Interviewer: Which surface of the target does this 75-residue minibinder cover? The target is a bacterial protein-N(pi)-phosphohistidine--D-fructose phosphotransferase, or possibly one domain of it.

Target sequence: MNIVAITACTSGIAHTYIAKEKLIKAAQSLGHSIYVETQGTIGVENELRKENIAEADVVIIAADIKVSGKERFAGKRIVEVPTQLLIKSPKALINKLQEDMIPKV

Starting binder: SAAEDLLDIVRDYRDFARNNPEVSRDNVRFIRDFFEDMMREMLAAGEMSEAQLREIRELLEELDEMIREMEEAEN

The two are predicted to dock like this:
Amino acid sequence: MNIVAITACTSGIAHTYIAKEKLIKAAQSLGHSIYVETQGTIGVENELRKENIAEADVVIIAADIKVSGKERFAGKRIVEVPTQLLIKSPKALINKLQEDMIPKV
Amino acid sequence: SAAEDLLDIVRDYRDFARNNPEVSRDNVRFIRDFFEDMMREMLAAGEMSEAQLREIRELLEELDEMIREMEEAEN
């Protein structure tokens, strides 16, 4: 799966980066492509490229605050979760998303 | 504990969904089903007390009610 994600949290910069790190490691260990943009009080970091958004199979928004630029994902499968879910259960979430994306006979 | 962590996440999501009515119905349904899968795994592993199970069931029922309300609003 090609995954693009946004992580955003007001609780502190470290919490946002922990969620990003957990998500990247989980996706890579399961063999998925992933790009992660962070949004915080200092602004946007690692802004998702339009090319990567166009190729994405799913968009994960792990945010405890409002995120900017959701219109970029029009027509994509979007899943919005609190950042704590990604910190605690990132692999289980990605596996569930993959199961929903693959039709079963 | 893992069961306490799950309860915290479900409570946070319930509050998130309640405070953000723009969240899609499909998103709430997906996450609700994800929580049920996790609950069942913990129950099978013996990692969940009766009180924790009762609370998660109540929280999942709140999410189900939100989903039903969203379906009615779309009609």

Designer: It covers a largely hydrophobic patch formed by the target's strand from V79 to V81, the following P82, and helical residues including L85, A92 and L93. The binder's first two helices lie against it, with binder D5 and D37 forming salt bridges to target K88 and K96. All structures and outcomes here are computed predictions, not measurements. Each design is built on and compared with the best so far, called the template.

Interviewer: How would you classify the predicted effect of D33Y with F34Y on affinity: enhancing, neutral or detrimental?

Designer: Detrimental. On the binder's second helix, F34 rests against target L85, A92, L93 and K96, while D33 only grazes K96. The mutant has no reliable placement on the target. Burying a tyrosine hydroxyl may be costly, but either mutation could be responsible.

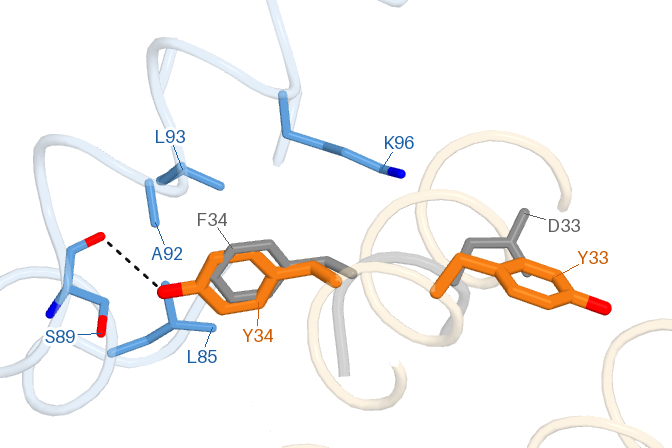
F34Y and D33Y, with old side chains gray, new ones orange, and target L85, S89, A92, L93 and K96 blue. These views use one predicted model apiece and draw its polar contacts as dashes; the discussion ignores those that don't recur across predictions.

Interviewer: Would I9Q with N20D help or hurt the interaction?

Designer: Neither, really, in the prediction, so the template stays. On the first helix, I9 touches target Q84, L85 and K88, and glutamine keeps only K88. Loop residue 20 trades a faint contact with target K66 for a negative charge near target E80. Binder F16 gains packing against target V81, which may compensate.

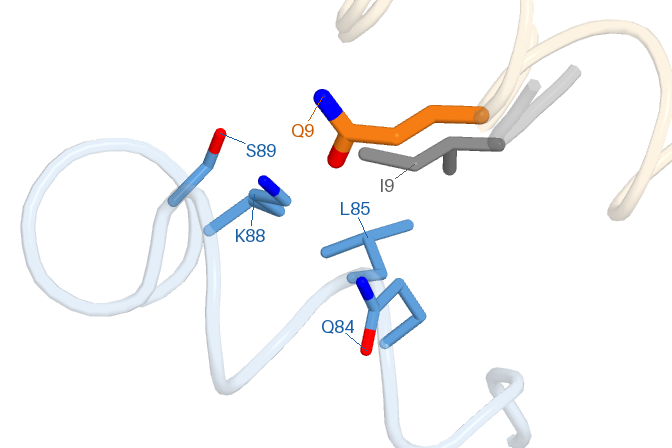
I9Q beside target Q84, L85, K88 and S89.

Interviewer: Is the E22D design predicted to bind more strongly?

Designer: No, it appears comparable and is not kept. E22, in the binder's loop, forms a salt bridge with target K66 that the shorter aspartate loses. That bridge seems to contribute little.

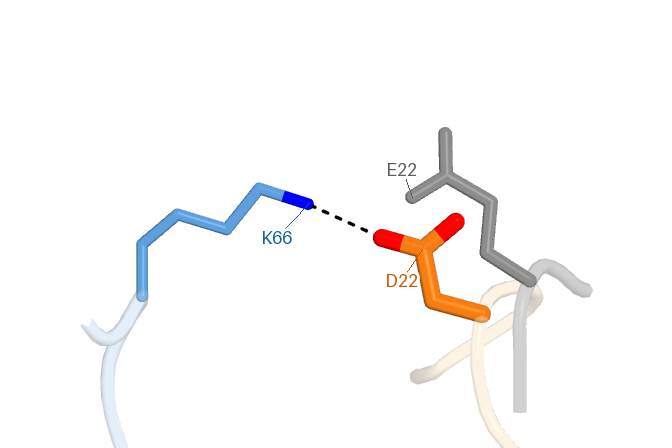
E22D beside target K66.

Interviewer: Does N27Q with D37Q enhance binding?

Designer: No, it greatly reduces predicted binding. On the second helix, N27 lies against target V79 and E80 and hydrogen-bonds to the E80 backbone, while D37 pairs with target K96. The mutant cannot be positioned with confidence. Lengthening one side chain and neutralizing the other could disturb both attachments, but their effects cannot be separated.

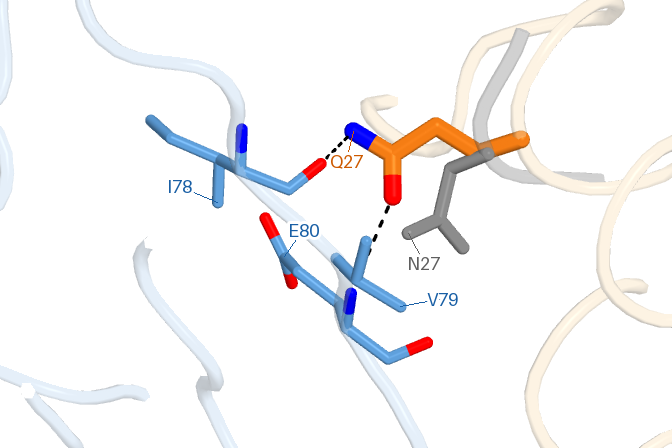
N27Q beside target I78, V79 and E80.

Interviewer: What happens to affinity when F30L is introduced?

Designer: Predicted affinity holds steady, and the template keeps F30. This second-helix ring contacts target V79, L93, K96, L97 and D100. Leucine retains all but L93, suggesting that a smaller hydrophobic group suffices. Elsewhere, binder F16 reaches target V81 and binder E22 loses its salt bridge.

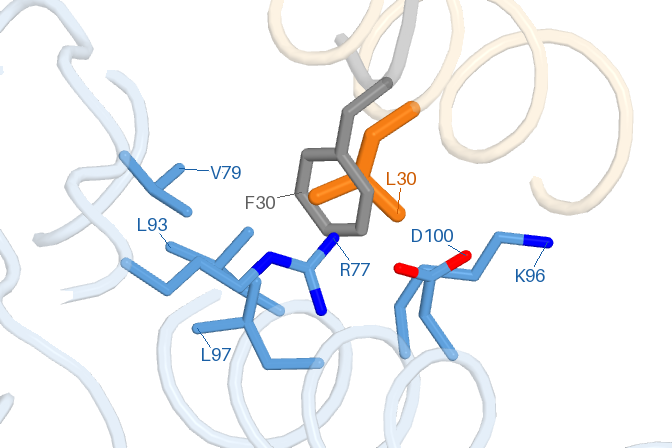
F30L among target R77, V79, L93, K96, L97 and D100.

Interviewer: Is F16M enhancing, neutral or detrimental for modelled affinity?

Designer: Enhancing, and this design becomes the template. F16, on the first helix, only brushes target A63 and E80, and methionine makes no consistent contact here. Binder M38 gains target L85, while binder I9 loses target K88 and binder N27 loses target V79. A flexible side chain may let the helices settle differently, but the contacts do not clearly explain the gain.

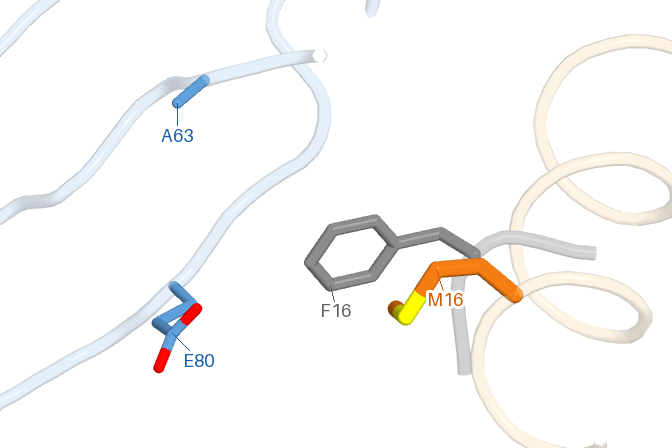
F16M near target A63 and E80.

Interviewer: Would D33W help or hurt?

Designer: It is predicted to hurt, so D33 stays. Where aspartate hardly reaches target K96, tryptophan lies against K96, E99 and D100. Some other contacts appear too, but binder I31 loses target V81, and binder F35 and M38 lose target L85. Bulk at the rim may lever the second helix off the hydrophobic centre.

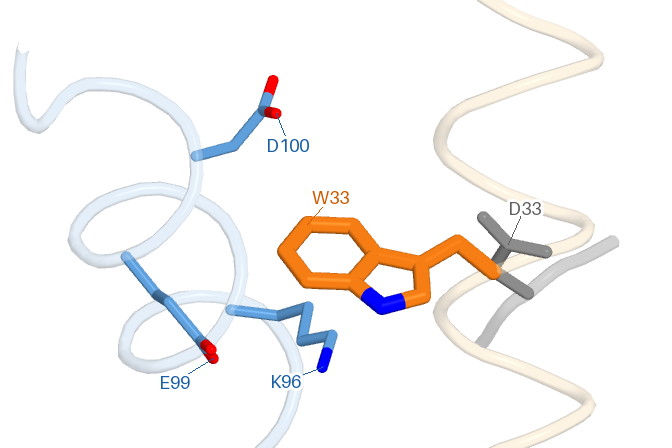
D33W beside target K96, E99 and D100.

Interviewer: Is the design with Y13F and D26R predicted to bind more strongly?

Designer: Yes, it appears to, and both mutations join the template. Residue 13, on the first helix, sheds its hydroxyl and stays against target P82. On the second helix, D26 has no stable contact, whereas arginine lies along target R77 despite their like charges. Binder I9, D12 and M16 gain target K88, P82 and E80 respectively, while binder M38 loses target L85. Neither mutation can take the credit alone.

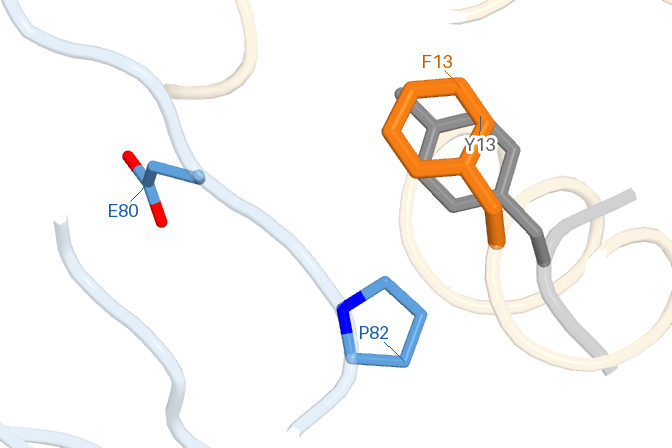
Y13F beside target E80 and P82.

Interviewer: Does D33N enhance binding?

Designer: No, computed binding is essentially unaltered, and the template stands. Asparagine skims target K96 just as aspartate does, so the negative charge here seems dispensable.

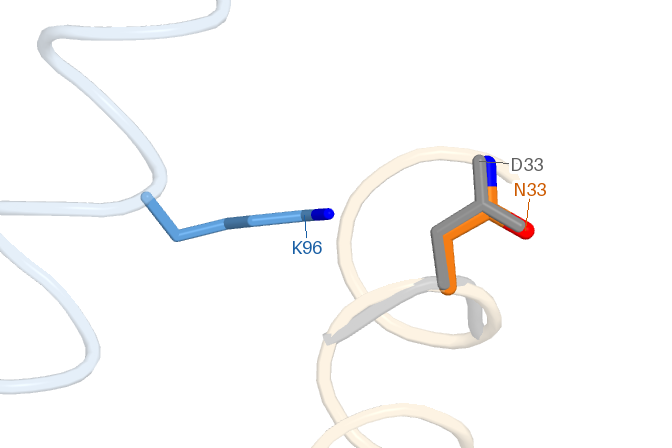
D33N near target K96.

Interviewer: What happens to affinity with I9K?

Designer: Predicted affinity falls sharply. Isoleucine fits against target Q84, L85 and K88, whereas the lysine design finds no dependable binding arrangement. Since glutamine is tolerated in an earlier pair, lost packing is probably not the whole cause. A positive charge beside target K88 is a plausible culprit.

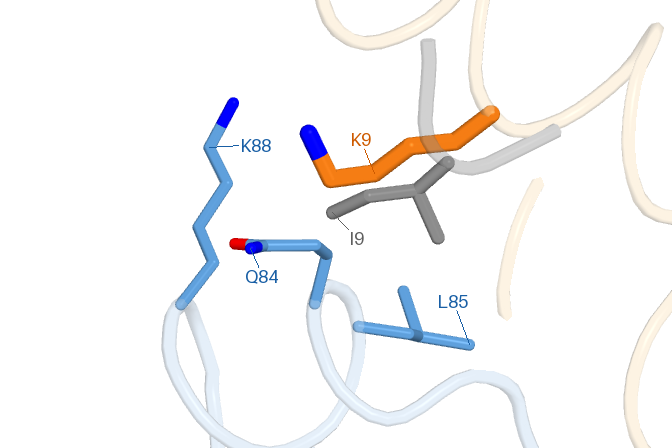
I9K beside target Q84, L85 and K88.

Interviewer: How would you classify the effect of I31M on predicted affinity?

Designer: Enhancing, and it is carried forward. Both side chains reach from the second helix to target V81, and binder F35 loses its contact with target L85. Unbranched methionine may fit the surface more comfortably, though the contacts alone do not show why it wins.

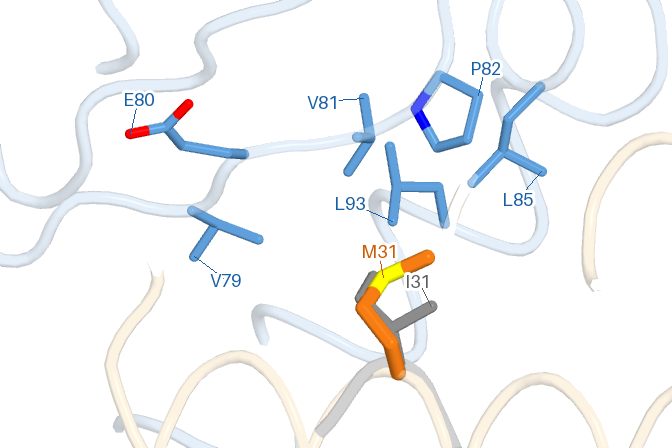
I31M among target V79, E80, V81, P82, L85 and L93.

Interviewer: Would F13H with N27K help or hurt?

Designer: Hurt, and badly, according to the prediction. In the template, F13 covers target P82 and N27 hydrogen-bonds to the backbone of target E80. The mutant yields no trustworthy complex. Histidine is more polar than phenylalanine, and lysine replaces a short amide with a long charged chain, so either could do the damage.

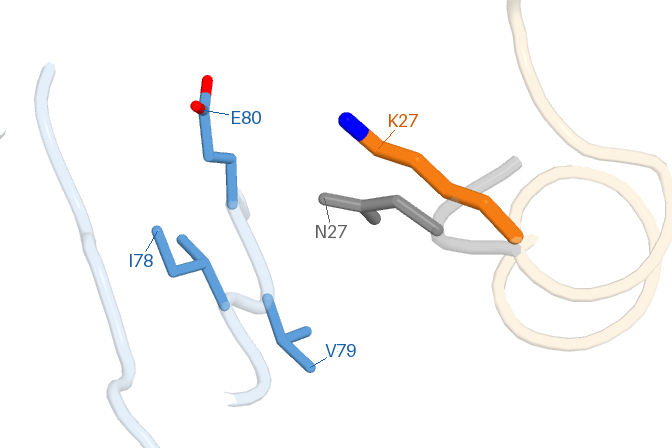
N27K beside target I78, V79 and E80.

Interviewer: Is N27H alone predicted to bind more strongly?

Designer: No, it appears to bind far more weakly, and its placement is uncertain. This design isolates binder position 27, where asparagine touches target V79 and bonds to the E80 backbone. Histidine can form hydrogen bonds too, so asparagine's size and geometry probably matter. That also fits the paired designs containing glutamine and lysine here.

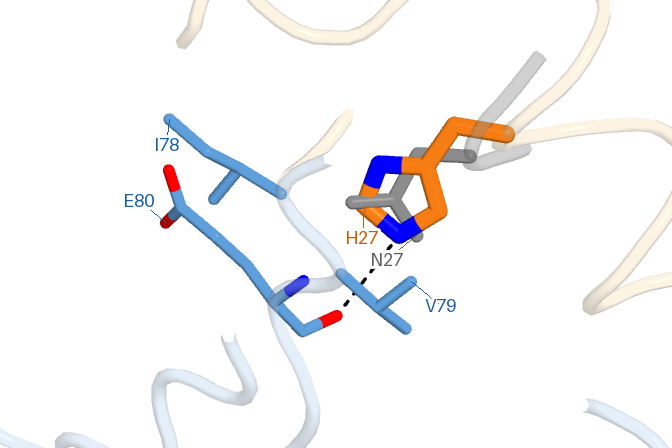
N27H beside target I78, V79 and E80.

Interviewer: Does L43R enhance binding?

Designer: No, expected binding is about the same, so L43 remains. Neither leucine nor arginine makes lasting contact with the target from this second-helix position, which probably explains the indifference.

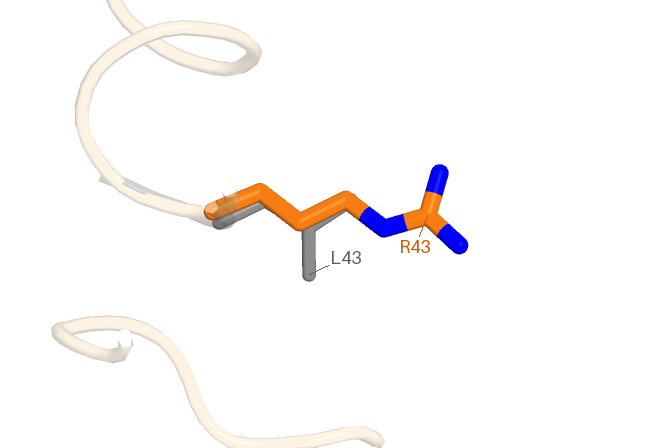
L43R, with no target residue close enough to be drawn.

Interviewer: What happens to affinity when M16R is introduced?

Designer: Modelled affinity falls steeply. In the current template, M16 nestles against target E80, V81 and P82. Arginine instead forms a salt bridge with target D64 and a hydrogen bond to the backbone of target A63, while binder I9 replaces D12 against target P82. The new polar bonds apparently fail to repay the lost packing and the cost of taking a charge out of water.

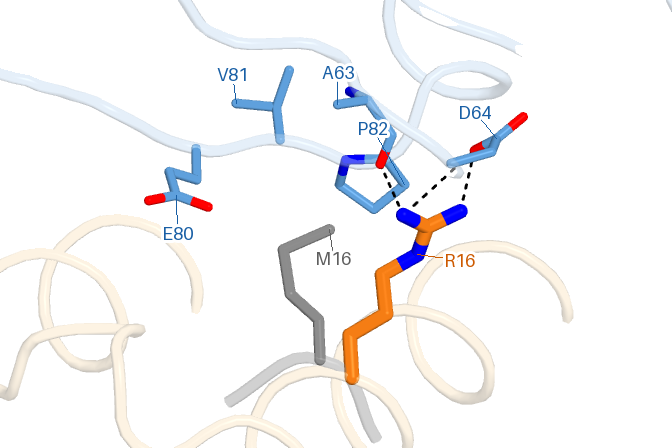
M16R among target A63, D64, E80, V81 and P82.

Interviewer: Is F13I enhancing, neutral or detrimental?

Designer: Strongly detrimental to predicted affinity. Isoleucine still touches target P82, and binder F35 regains target L85. Binder E22 loses a salt bridge with target K70 but also escapes the like charge of target E80. These shifts hardly explain so large a drop. Aromatic rings stack well on proline, and a branched side chain may be a poor substitute.

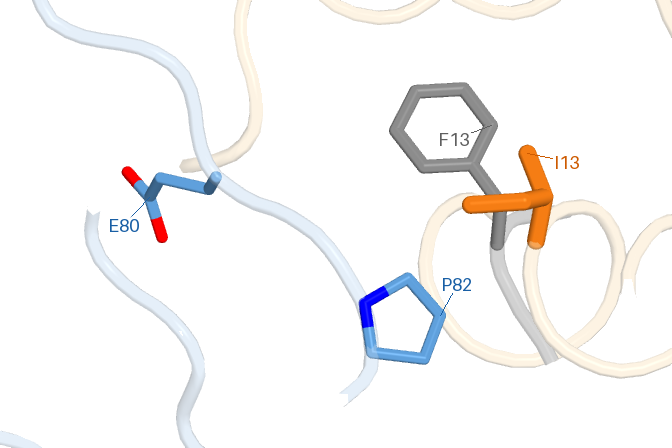
F13I beside target E80 and P82.

Interviewer: Would M16F, restoring the original residue, help or hurt?

Designer: It hurts predicted binding, so M16 stays. Phenylalanine keeps contact with target E80 but gives up V81 and P82, and binder E22 again parts from target K70 and E80. Methionine is now preferred in two backgrounds, perhaps because it bends to follow the strand.

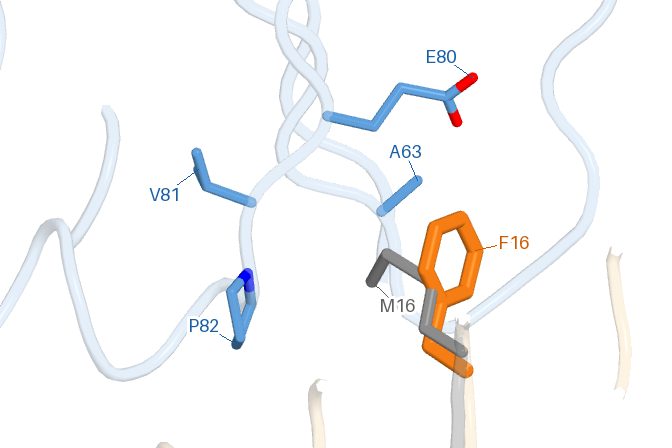
M16F near target A63, E80, V81 and P82.

Interviewer: Is the E41A design predicted to bind more strongly?

Designer: No, it appears comparable and is set aside. This second-helix position has no regular target contact with either side chain. Binder V23 picks up target E80, without evident benefit.

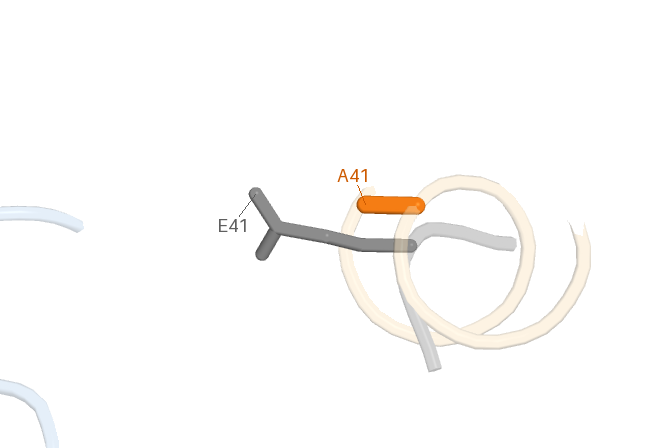
E41A, with no target residue near enough to be shown.

Interviewer: Does A2P with F34L enhance binding?

Designer: Yes, it enhances predicted binding, and both enter the template. Residue 2, at the start of the first helix, makes no sustained target contact before or after. L34 keeps target A92, L93 and K96 but releases L85, which binder M31 now reaches. In the binder's loop, N20 gains a hydrogen bond to target E80 and V23 settles against the same residue. Repacking around leucine is plausible, but neither mutation is tested alone.

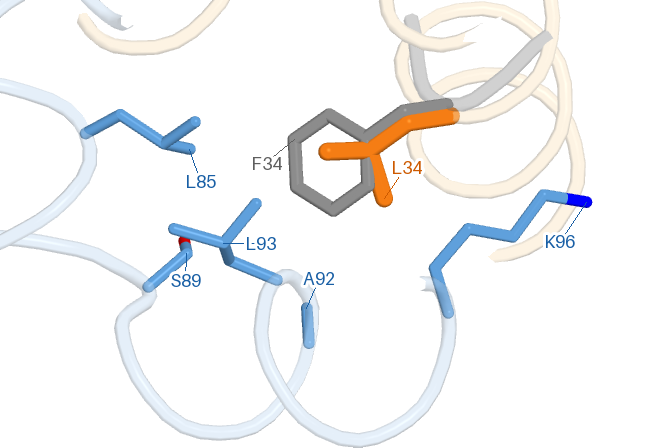
F34L among target L85, S89, A92, L93 and K96.

Interviewer: Which design is best overall?

Designer: The one carrying A2P, Y13F, F16M, D26R, I31M and F34L. It is predicted to bind far better than the starting binder, and its interface is modelled with confidence.

Final sequence: SPAEDLLDIVRDFRDMARNNPEVSRRNVRFMRDLFEDMMREMLAAGEMSEAQLREIRELLEELDEMIREMEEAEN

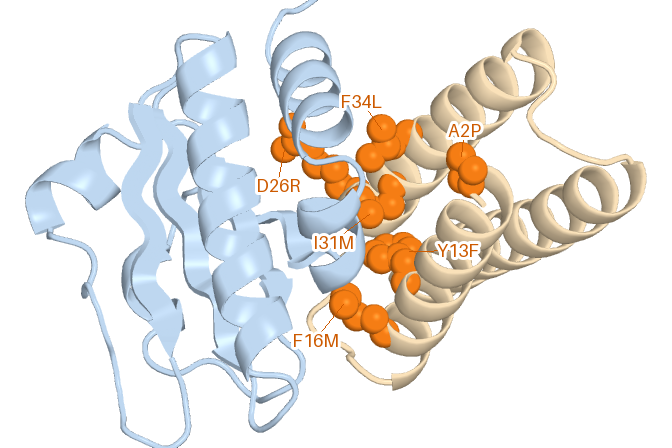
The final complex, with the target pale blue, the binder pale orange, and side chains that differ from the start as orange spheres.

Interviewer: What does this target want from a binder?

Designer: The predictions favor well-fitted hydrophobic packing around one precise polar contact. That contact comes from binder N27, whose short amide bonds to the backbone of target E80. Binder position 13 does best with a hydrophobic aromatic ring against target P82, and positions 16 and 31 favor flexible methionines around target V81.

Binder positions 30 and 34 cover the target's helix around K96, and both accommodate phenylalanine or leucine. Binder I9 covers target Q84, L85 and K88. At the edges, binder D5 and D37 retain salt bridges to target K88 and K96, although their individual worth is untested.

The predictions argue against replacing binder N27, or placing lysine at 9, isoleucine at 13, arginine at 16 or tryptophan at 33. Tyrosine at 34 is suspect, but only on the evidence of a pair. The mutations tried at 22, 41 and 43 matter little. Added contacts at the rim are not favored when they cost packing on the target's central V81, P82 and L85.